# Designing a minibinder against a HEAT repeat protein

The target is a HEAT repeat domain-containing protein from a Planctomycetaceae bacterium.

Target sequence: MKIKAREAAERGLDDKSASVRIALARALCHLEHPEKALPVLINELKTGNQWERLQAAIVLDEIDEQARPVLEQMRVGLEFQEGFNARGKYRVRVMNRALNQLEGTNRTVQ

Starting binder sequence: QEEPVTLDDLYDAFDELAREQIRNGRFDEDKLERAFDRMDVAEELEEGGAPKEELERAIRAAIAALQQ

Predicted structure:
């Protein structure tokens, strides 16, 4: 069962929908196979629309230590690319929490 | 007696509901946009020094929008 779920999720990493790609990347992380998922999450954090970037940030925060290999790339999630609004601020707060947890820091953002 | 709900409690409630809806990728973008627009109002009120009661109403409106 887990092998079939893993293979199905891996096939979904090429789905045309970014939110589907992120959701299946999340599933791979929950199956403890983050290797193919992390590049997808980082790409969506960089290039997605406001909601897709927020979704990717939430997943990266949720998976905690599994995200450590892409810690430096996660910093792109701290940037306000689409202006100064609540959804952008929320993404930044989520990513800051994730980075603080990984680095053992207590930095704040607004 | 119940303890008063704080502004932080309301922000946390919004955060929890939003995360649950967004992370699985099956979210309604129009609903989320309305909810976060309400949070934009709340943030403007907070920056402007609005009374706590006014902030509470704005955040509760954002939470309600997530539940539509």
């Amino acid at each position: 069962m887990k092998i079939k779920a893993r293979e199905a999720a891996e096939r979904g990493l090429d789905d045309k929908s970014a939110s589907v790609r992120i959701a299946l990347a999340r599933a791979l992380c929950h199956l403890e196979h983050p290797e193919k998922a992390l590049p997808v999450l980082i790409n969506e954090l960089k290039t997605g629309n406001q909601w897709e970037r927020l979704q990717a940030a939430i997943v990266l925060d949720e998976i905690d230590e599994q995200a450590r290999p892409v810690l430096e790339q996660m910093r792109v999630g701290l940037e306000f690319q689409e202006g100064f609004n609540a959804r952008g601020k929320y993404r930044v707060r989520v990513m800051n929490r994730a980075l603080n947890q990984l680095e053992g820091t207590n930095r704040t953002v607004q | 007696q119940e303890e008063p709900v704080t502004l932080d409690d309301l922000y946390d409630a919004f955060d929890e509901l939003a995360r649950e809806q967004i992370r699985n990728g099956r979210f309604d973008e129009d609903k989320l946009e309305r909810a976060f627009d309400r949070m934009d109002v709340a943030e403007e009120l907070e920056e402007g020094g609005a009374p706590k009661e006014e902030l509470e109403r704005a955040i509760r409106a954002a939470i309600a929008a997530l539940q539509q």

All structures and binding outcomes here are computational predictions, and none has been measured.

## Round 1

Q: The binder's Arg19, in helix 1, lies against target Ile58 and near target Arg97. Its loop residue Phe27 and helix 2 residue Leu32 touch target Trp51. What follows from Arg19 to Glu, Phe27 to Asn and Leu32 to Phe?

A: A large predicted loss, with no reliable placement on the target. The starting design remains the incumbent, the best so far. Glutamate should relieve charge repulsion, but disturbing the nonpolar contacts around the tryptophan may cost more.

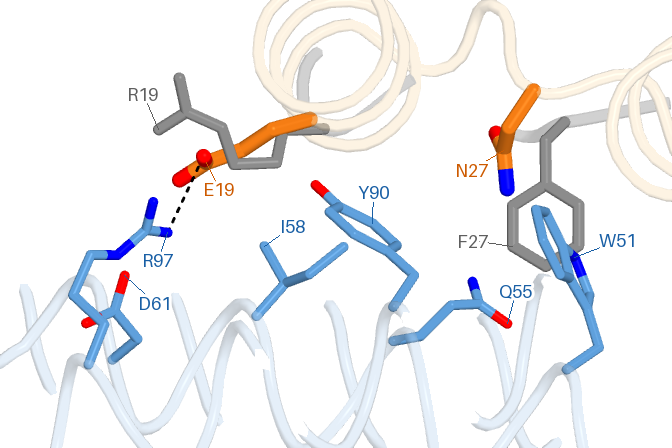
Arg19 to Glu and Phe27 to Asn, with old side chains gray, new ones orange, and target residues including Trp51, Ile58 and Arg97 blue. The close-ups each come from a single predicted structure, whose polar contacts are dashed; the text goes by what most predictions agree on, which may be fewer bonds.

## Round 2

Q: In binder helix 2, Leu32 touches target Trp51, Phe36 meets target Trp51, Ala86, Arg87 and Tyr90, and Glu43 touches target Ala86 and forms salt bridges with target Lys89 and Arg93. What about Leu32 to Phe, Phe36 to Val and Glu43 to Asp?

A: The variant is predicted to bind far more weakly, and its position is uncertain. Valine may leave the ring's space unfilled, though no substitution is tested alone here.

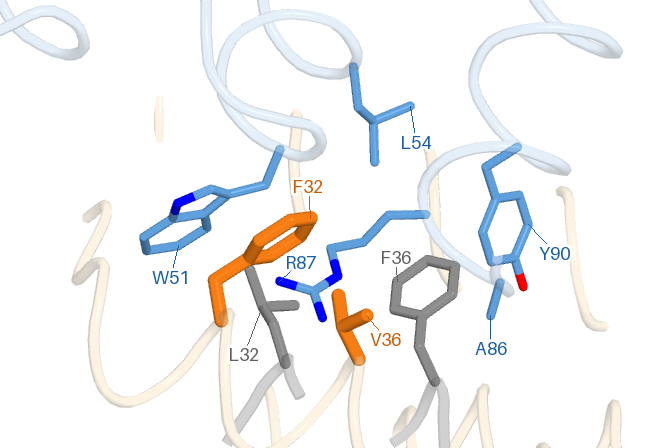
Phe36 to Val and Leu32 to Phe beside target Trp51, Arg87 and Tyr90.

## Round 3

Q: The binder's terminal Gln1 has no lasting target contact, while Phe27 in the loop and Glu29 in helix 2 rest on target Trp51. How do Gln1 to Asn, Phe27 to Tyr and Glu29 to Ile fare?

A: They bring a predicted gain, and all three enter the incumbent. Asn1 stays uninvolved, while Tyr27 and Ile29 keep the tryptophan contacts. Nonpolar isoleucine may suit that aromatic surface better than glutamate does, but the unchanged partners leave the cause open.

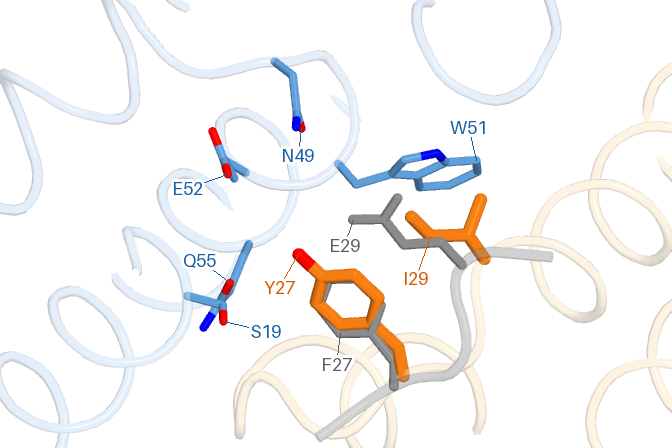
Phe27 to Tyr and Glu29 to Ile near target Ser19, Trp51 and Gln55.

## Round 4

Q: Along binder helix 2, Glu33 touches target Trp51, Asp37 pairs with target Arg87, and Glu43 pairs with target Lys89 and Arg93. What do Glu33 to Ser, Asp37 to Gly and Glu43 to Asp do?

A: They are expected to reduce affinity sharply, and no dependable complex emerges. Removing two acids and shortening another probably weakens pairing with this basic patch, and glycine may also loosen the helix.

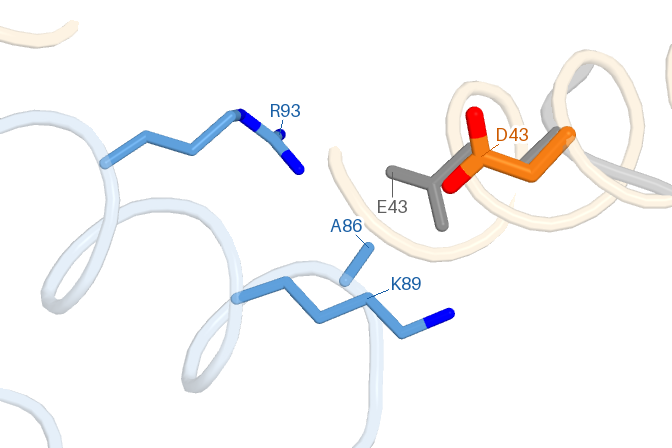
Glu43 to Asp, overlaid on the incumbent's pose, with target Ala86, Lys89 and Arg93.

## Round 5

Q: Ile22, in binder helix 1, sits against target Leu54, Gln55 and Ile58. What is the effect of Ile22 to Phe?

A: This substitution is predicted to improve binding and is carried forward. Phe22 keeps those partners and also reaches target Trp51, suggesting that the larger ring fills this mostly nonpolar surface better. Binder Gly25 gains a backbone hydrogen bond to target Ser19, which binder Tyr27 now touches too, while binder Asp40 loses its packing against target Ala86.

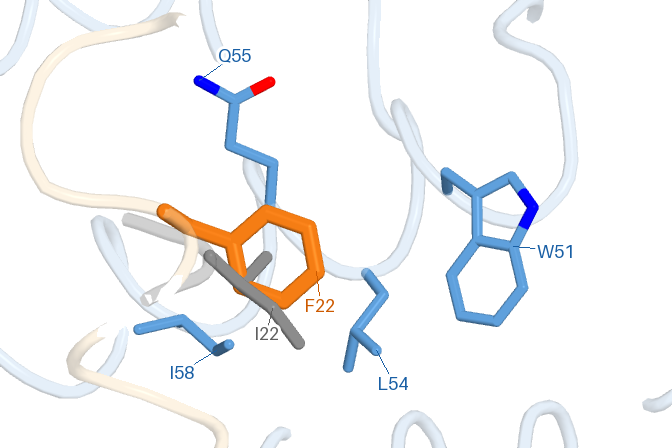
Ile22 to Phe among target Trp51, Leu54, Gln55 and Ile58.

## Round 6

Q: Ala18 in binder helix 1 touches target Tyr90. In the binder's loop, Asn24 grazes target Ala23, and Tyr27 meets target Ser19 and Trp51. What comes of Ala18 to Gly, Asn24 to Asp and Tyr27 to Arg?

A: The predicted loss is large, and the binding geometry is unresolved. Glycine removes a contacting methyl group and arginine puts a charge where a ring was, so either could contribute.

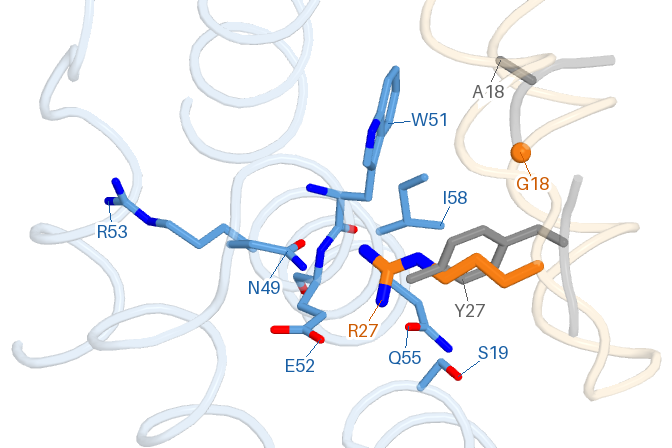
Tyr27 to Arg and Ala18 to Gly, overlaid on the incumbent's pose, with target Ser19, Trp51 and Gln55.

## Round 7

Q: Binder Phe22 covers target Trp51, Leu54, Gln55 and Ile58. In helix 2, Met39 brushes target Ala86, and Asp40 hydrogen-bonds to that residue's backbone. How do Phe22 to Gln, Met39 to Ile and Asp40 to Met compare with the incumbent?

A: They are predicted to impair binding severely, leaving no trustworthy arrangement. Likely contributors are polar glutamine on a nonpolar patch and methionine's poor ability to accept the hydrogen bond.

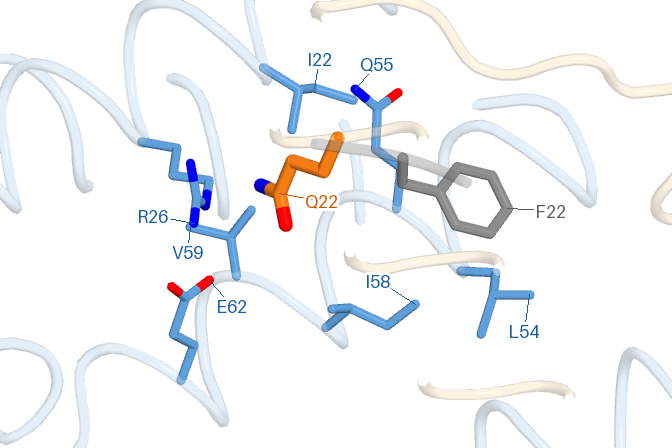
Phe22 to Gln, overlaid on the incumbent's pose, with target Leu54, Gln55 and Ile58.

## Round 8

Q: The binder's loop residue Gly25 hydrogen-bonds to target Ser19. In helix 2, Asp40 bonds to the backbone of target Ala86, and Glu43 touches that alanine and pairs with target Lys89. What happens with Gly25 to Asn, Asp40 to His and Glu43 to Asp?

A: Much weaker binding is predicted, without a settled orientation. The acids may need their particular reach and charge, although the loop substitution could also matter.

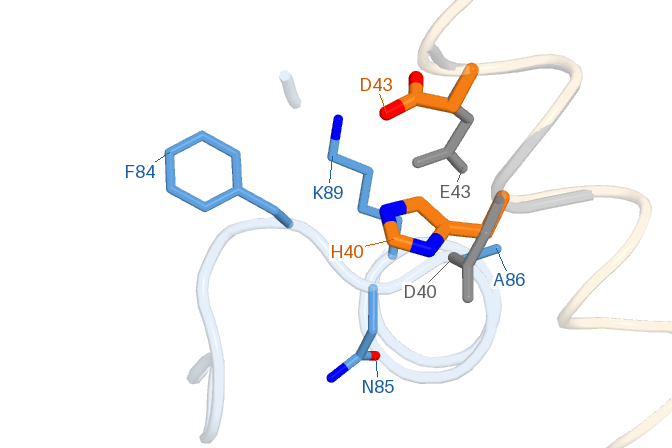
Glu43 to Asp and Asp40 to His, overlaid on the incumbent's pose, with target Asn85, Ala86 and Lys89.

## Round 9

Q: Binder Glu43 lies against target Ala86 and Lys89, forming a salt bridge with the lysine. What does Glu43 to Tyr do alone?

A: It causes a large predicted loss. Tyr43 touches both residues and adds a hydrogen bond to target Arg93, but the salt bridge is gone. A neutral hydroxyl apparently cannot replace a negative charge beside these basic side chains.

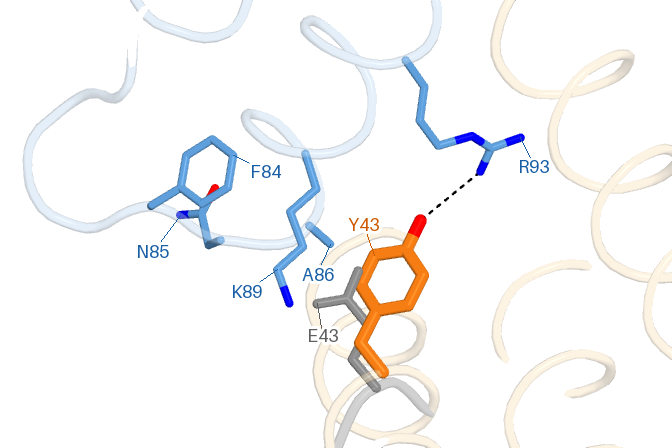
Glu43 to Tyr beside target Ala86, Lys89 and Arg93.

## Round 10

Q: In the binder, Ala18 of helix 1 touches target Tyr90, the loop backbone at Gly25 bonds to target Ser19, and Gly48 of helix 2 has no regular partner. What about Ala18 to Ile, Gly25 to Pro and Gly48 to Ser?

A: Together they are expected to enhance affinity, giving a new incumbent. Ile18 still meets target Tyr90, and Ser48 stays uninvolved. Pro25 keeps the hydrogen bond and settles against target Ser19, Val20 and Ala23.

Binder Tyr27 gains packing and a hydrogen bond with target Gln55, and binder Glu43 regains its bridge to target Arg93. Binder Asp15 loses its packing and backbone bond with target Tyr90. Proline may stiffen the loop and isoleucine may bury more surface, but neither can be credited separately.

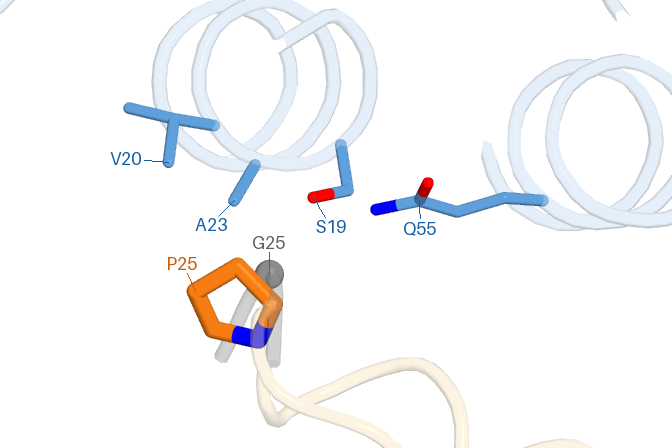
Gly25 to Pro near target Ser19, Val20 and Ala23.

## Round 11

Q: In binder helix 2, Asp37 pairs with target Arg87, Asp40 bonds to the backbone of target Ala86, and Glu47 pairs with target Lys89. How do Asp37 to Gln, Asp40 to Glu and Glu47 to Ile fare?

A: The design is predicted to bind much more weakly and cannot be placed reliably. The acids behind both salt bridges disappear, and the longer Glu40 may fit its backbone partner poorly.

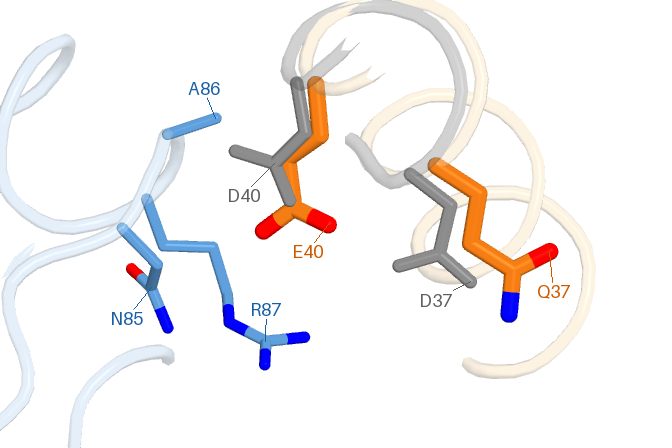
Asp40 to Glu and Asp37 to Gln beside target Asn85, Ala86 and Arg87.

## Round 12

Q: On the same helix, Leu32 touches target Trp51, Asp40 bonds to target Ala86, and Glu43 bridges target Lys89 and Arg93. What follows from Leu32 to Glu, Asp40 to Gln and Glu43 to Thr?

A: A steep predicted loss, with no convincing complex. Charge is added at a nonpolar contact and removed near the basic patch, plausibly mismatching both.

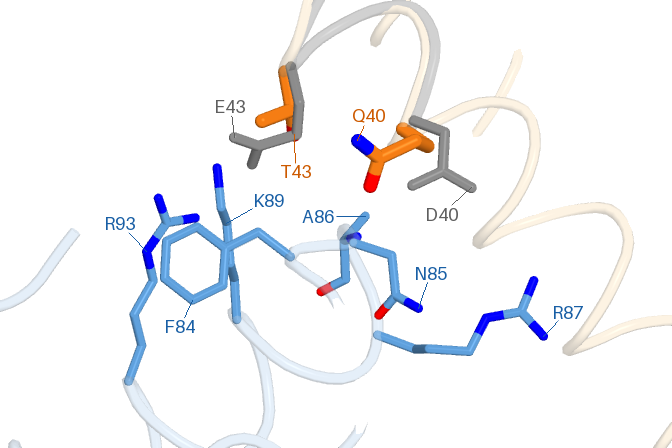
Glu43 to Thr and Asp40 to Gln, overlaid on the incumbent's pose, with target Ala86, Lys89 and Arg93.

## Round 13

Q: Binder Arg23 in helix 1 lies against the similarly charged target Arg26. Met39 in helix 2 skims target Ala86, and Leu55 in helix 3 has no lasting target contact. What do Arg23 to Ala, Met39 to Leu and Leu55 to Val do?

A: They are expected to reduce affinity greatly. Ala23 only grazes the target, while Leu39 rests on target Ala86. Binder Phe22 loses target Trp51, and binder Tyr27 loses its hydrogen bond to target Gln55. Other contacts appear, including a salt bridge from binder Glu33 to target Arg87, so the contacts do not clearly explain the loss.

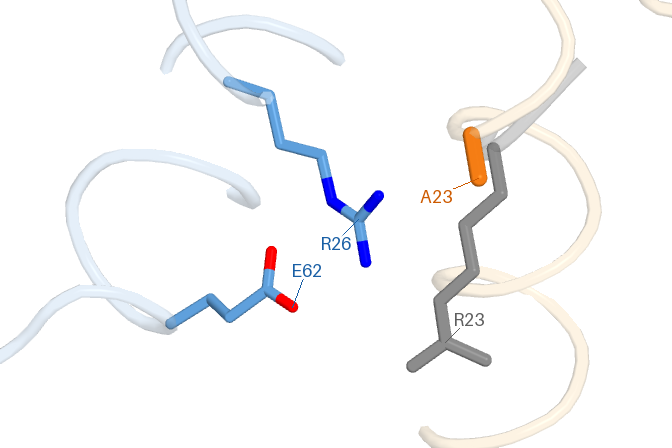
Arg23 to Ala near target Arg26 and Glu62.

## Round 14

Q: Binder Arg19 touches target Ile58 and pairs with target Asp61. Binder Tyr27 meets target Ser19, Trp51 and Gln55, and Ile29 shares that tryptophan. What comes of Arg19 to Lys, Tyr27 to Arg and Ile29 to Met?

A: The set is predicted to impair binding heavily. Lys19 loses both partners yet stays near the positive target Arg97. Met29 keeps its contact, but Arg27 hardly reaches the target, and binder Pro25 lets go of target Ser19 and Val20. The tyrosine may help seat the loop, which would also fit round 6.

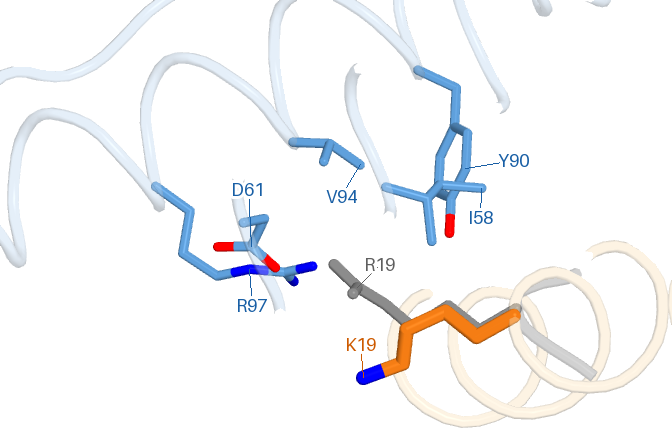
Arg19 to Lys near target Ile58, Asp61 and Arg97.

## Round 15

Q: Binder Arg23 touches target Arg26. In helix 2, Ile29 touches target Trp51, and Phe36 spans target Trp51, Leu54, Ala86, Arg87 and Tyr90. What about Arg23 to Ile, Ile29 to Leu and Phe36 to Leu?

A: A large predicted loss results, with the binder's placement in doubt. As in round 2, a smaller residue at position 36 may leave a gap, though neither round isolates it.

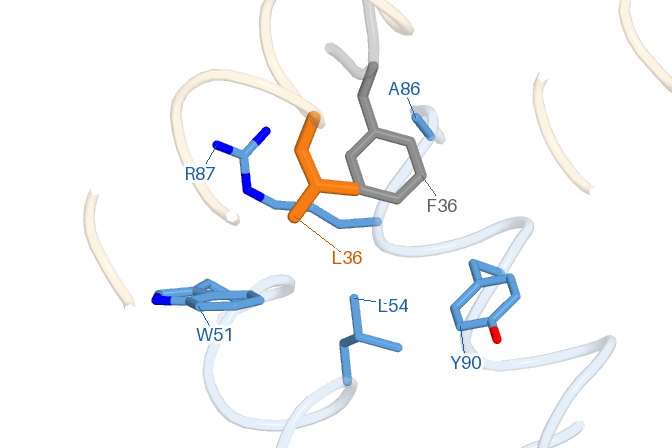
Phe36 to Leu among target Trp51, Leu54, Ala86, Arg87 and Tyr90.

## Round 16

Q: Binder Arg23 sits against target Arg26, bringing two positive charges together. What does Arg23 to Ala do by itself?

A: Predicted binding is essentially unchanged, and the incumbent stays. The alanine makes only glancing contact, so lost packing may offset relieved repulsion. Round 13's loss therefore probably involves its other substitutions or their combination.

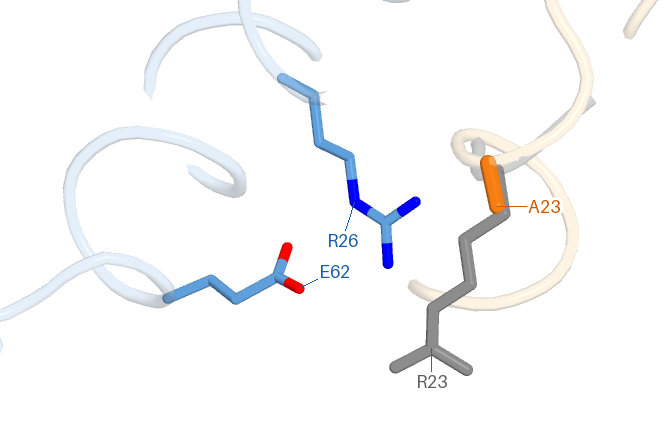
Arg23 to Ala beside target Arg26 and Glu62.

## Round 17

Q: Leu32 in binder helix 2 rests on target Trp51. How does Leu32 to Phe fare alone?

A: It is predicted to bind far more weakly. Phe32 still touches the tryptophan, and binder Asp15 gains packing against target Tyr90, so the contacts offer no explanation. The ring may be too bulky here, and it may have contributed to the losses in rounds 1 and 2.

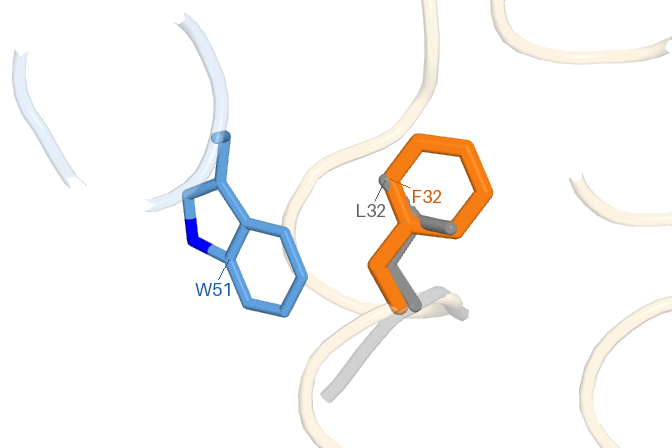
Leu32 to Phe beside target Trp51.

## What the predictions favor

The best design is the incumbent from round 10, predicted to bind far more tightly than the start. It carries Gln1 to Asn, Ala18 to Ile, Ile22 to Phe, Gly25 to Pro, Phe27 to Tyr, Glu29 to Ile and Gly48 to Ser.

Final binder sequence: NEEPVTLDDLYDAFDELIREQFRNPRYDIDKLERAFDRMDVAEELEESGAPKEELERAIRAAIAALQQ

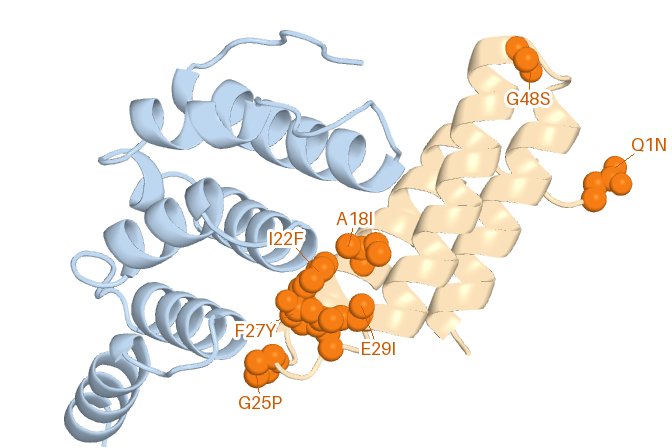
The final complex, with the target pale blue, the binder pale orange and side chains that differ from the start as orange spheres.

The predictions favor closely fitted nonpolar side chains over target Trp51, Leu54, Ile58 and Tyr90: aromatic rings at binder positions 22 and 36, and aliphatic groups at 18, 29 and 32. Single substitutions support phenylalanine over isoleucine at 22 but leucine over phenylalanine at 32, so the value of bulk depends on position.

Around this core, they favor binder Pro25 and Tyr27 near target Ser19, and binder Arg19 opposite target Asp61. Binder Asp37, Glu43 and Glu47 complement target Arg87, Lys89 and Arg93, while binder Asp40 accepts a hydrogen bond from the target's backbone. Among these, only Glu43 is tested alone.

Binder position 23 tolerates alanine. The predictions argue against shrinking the central rings, putting charge at 27 or 32, and neutralizing or shortening the acids of helix 2, although most of that evidence comes from combined substitutions.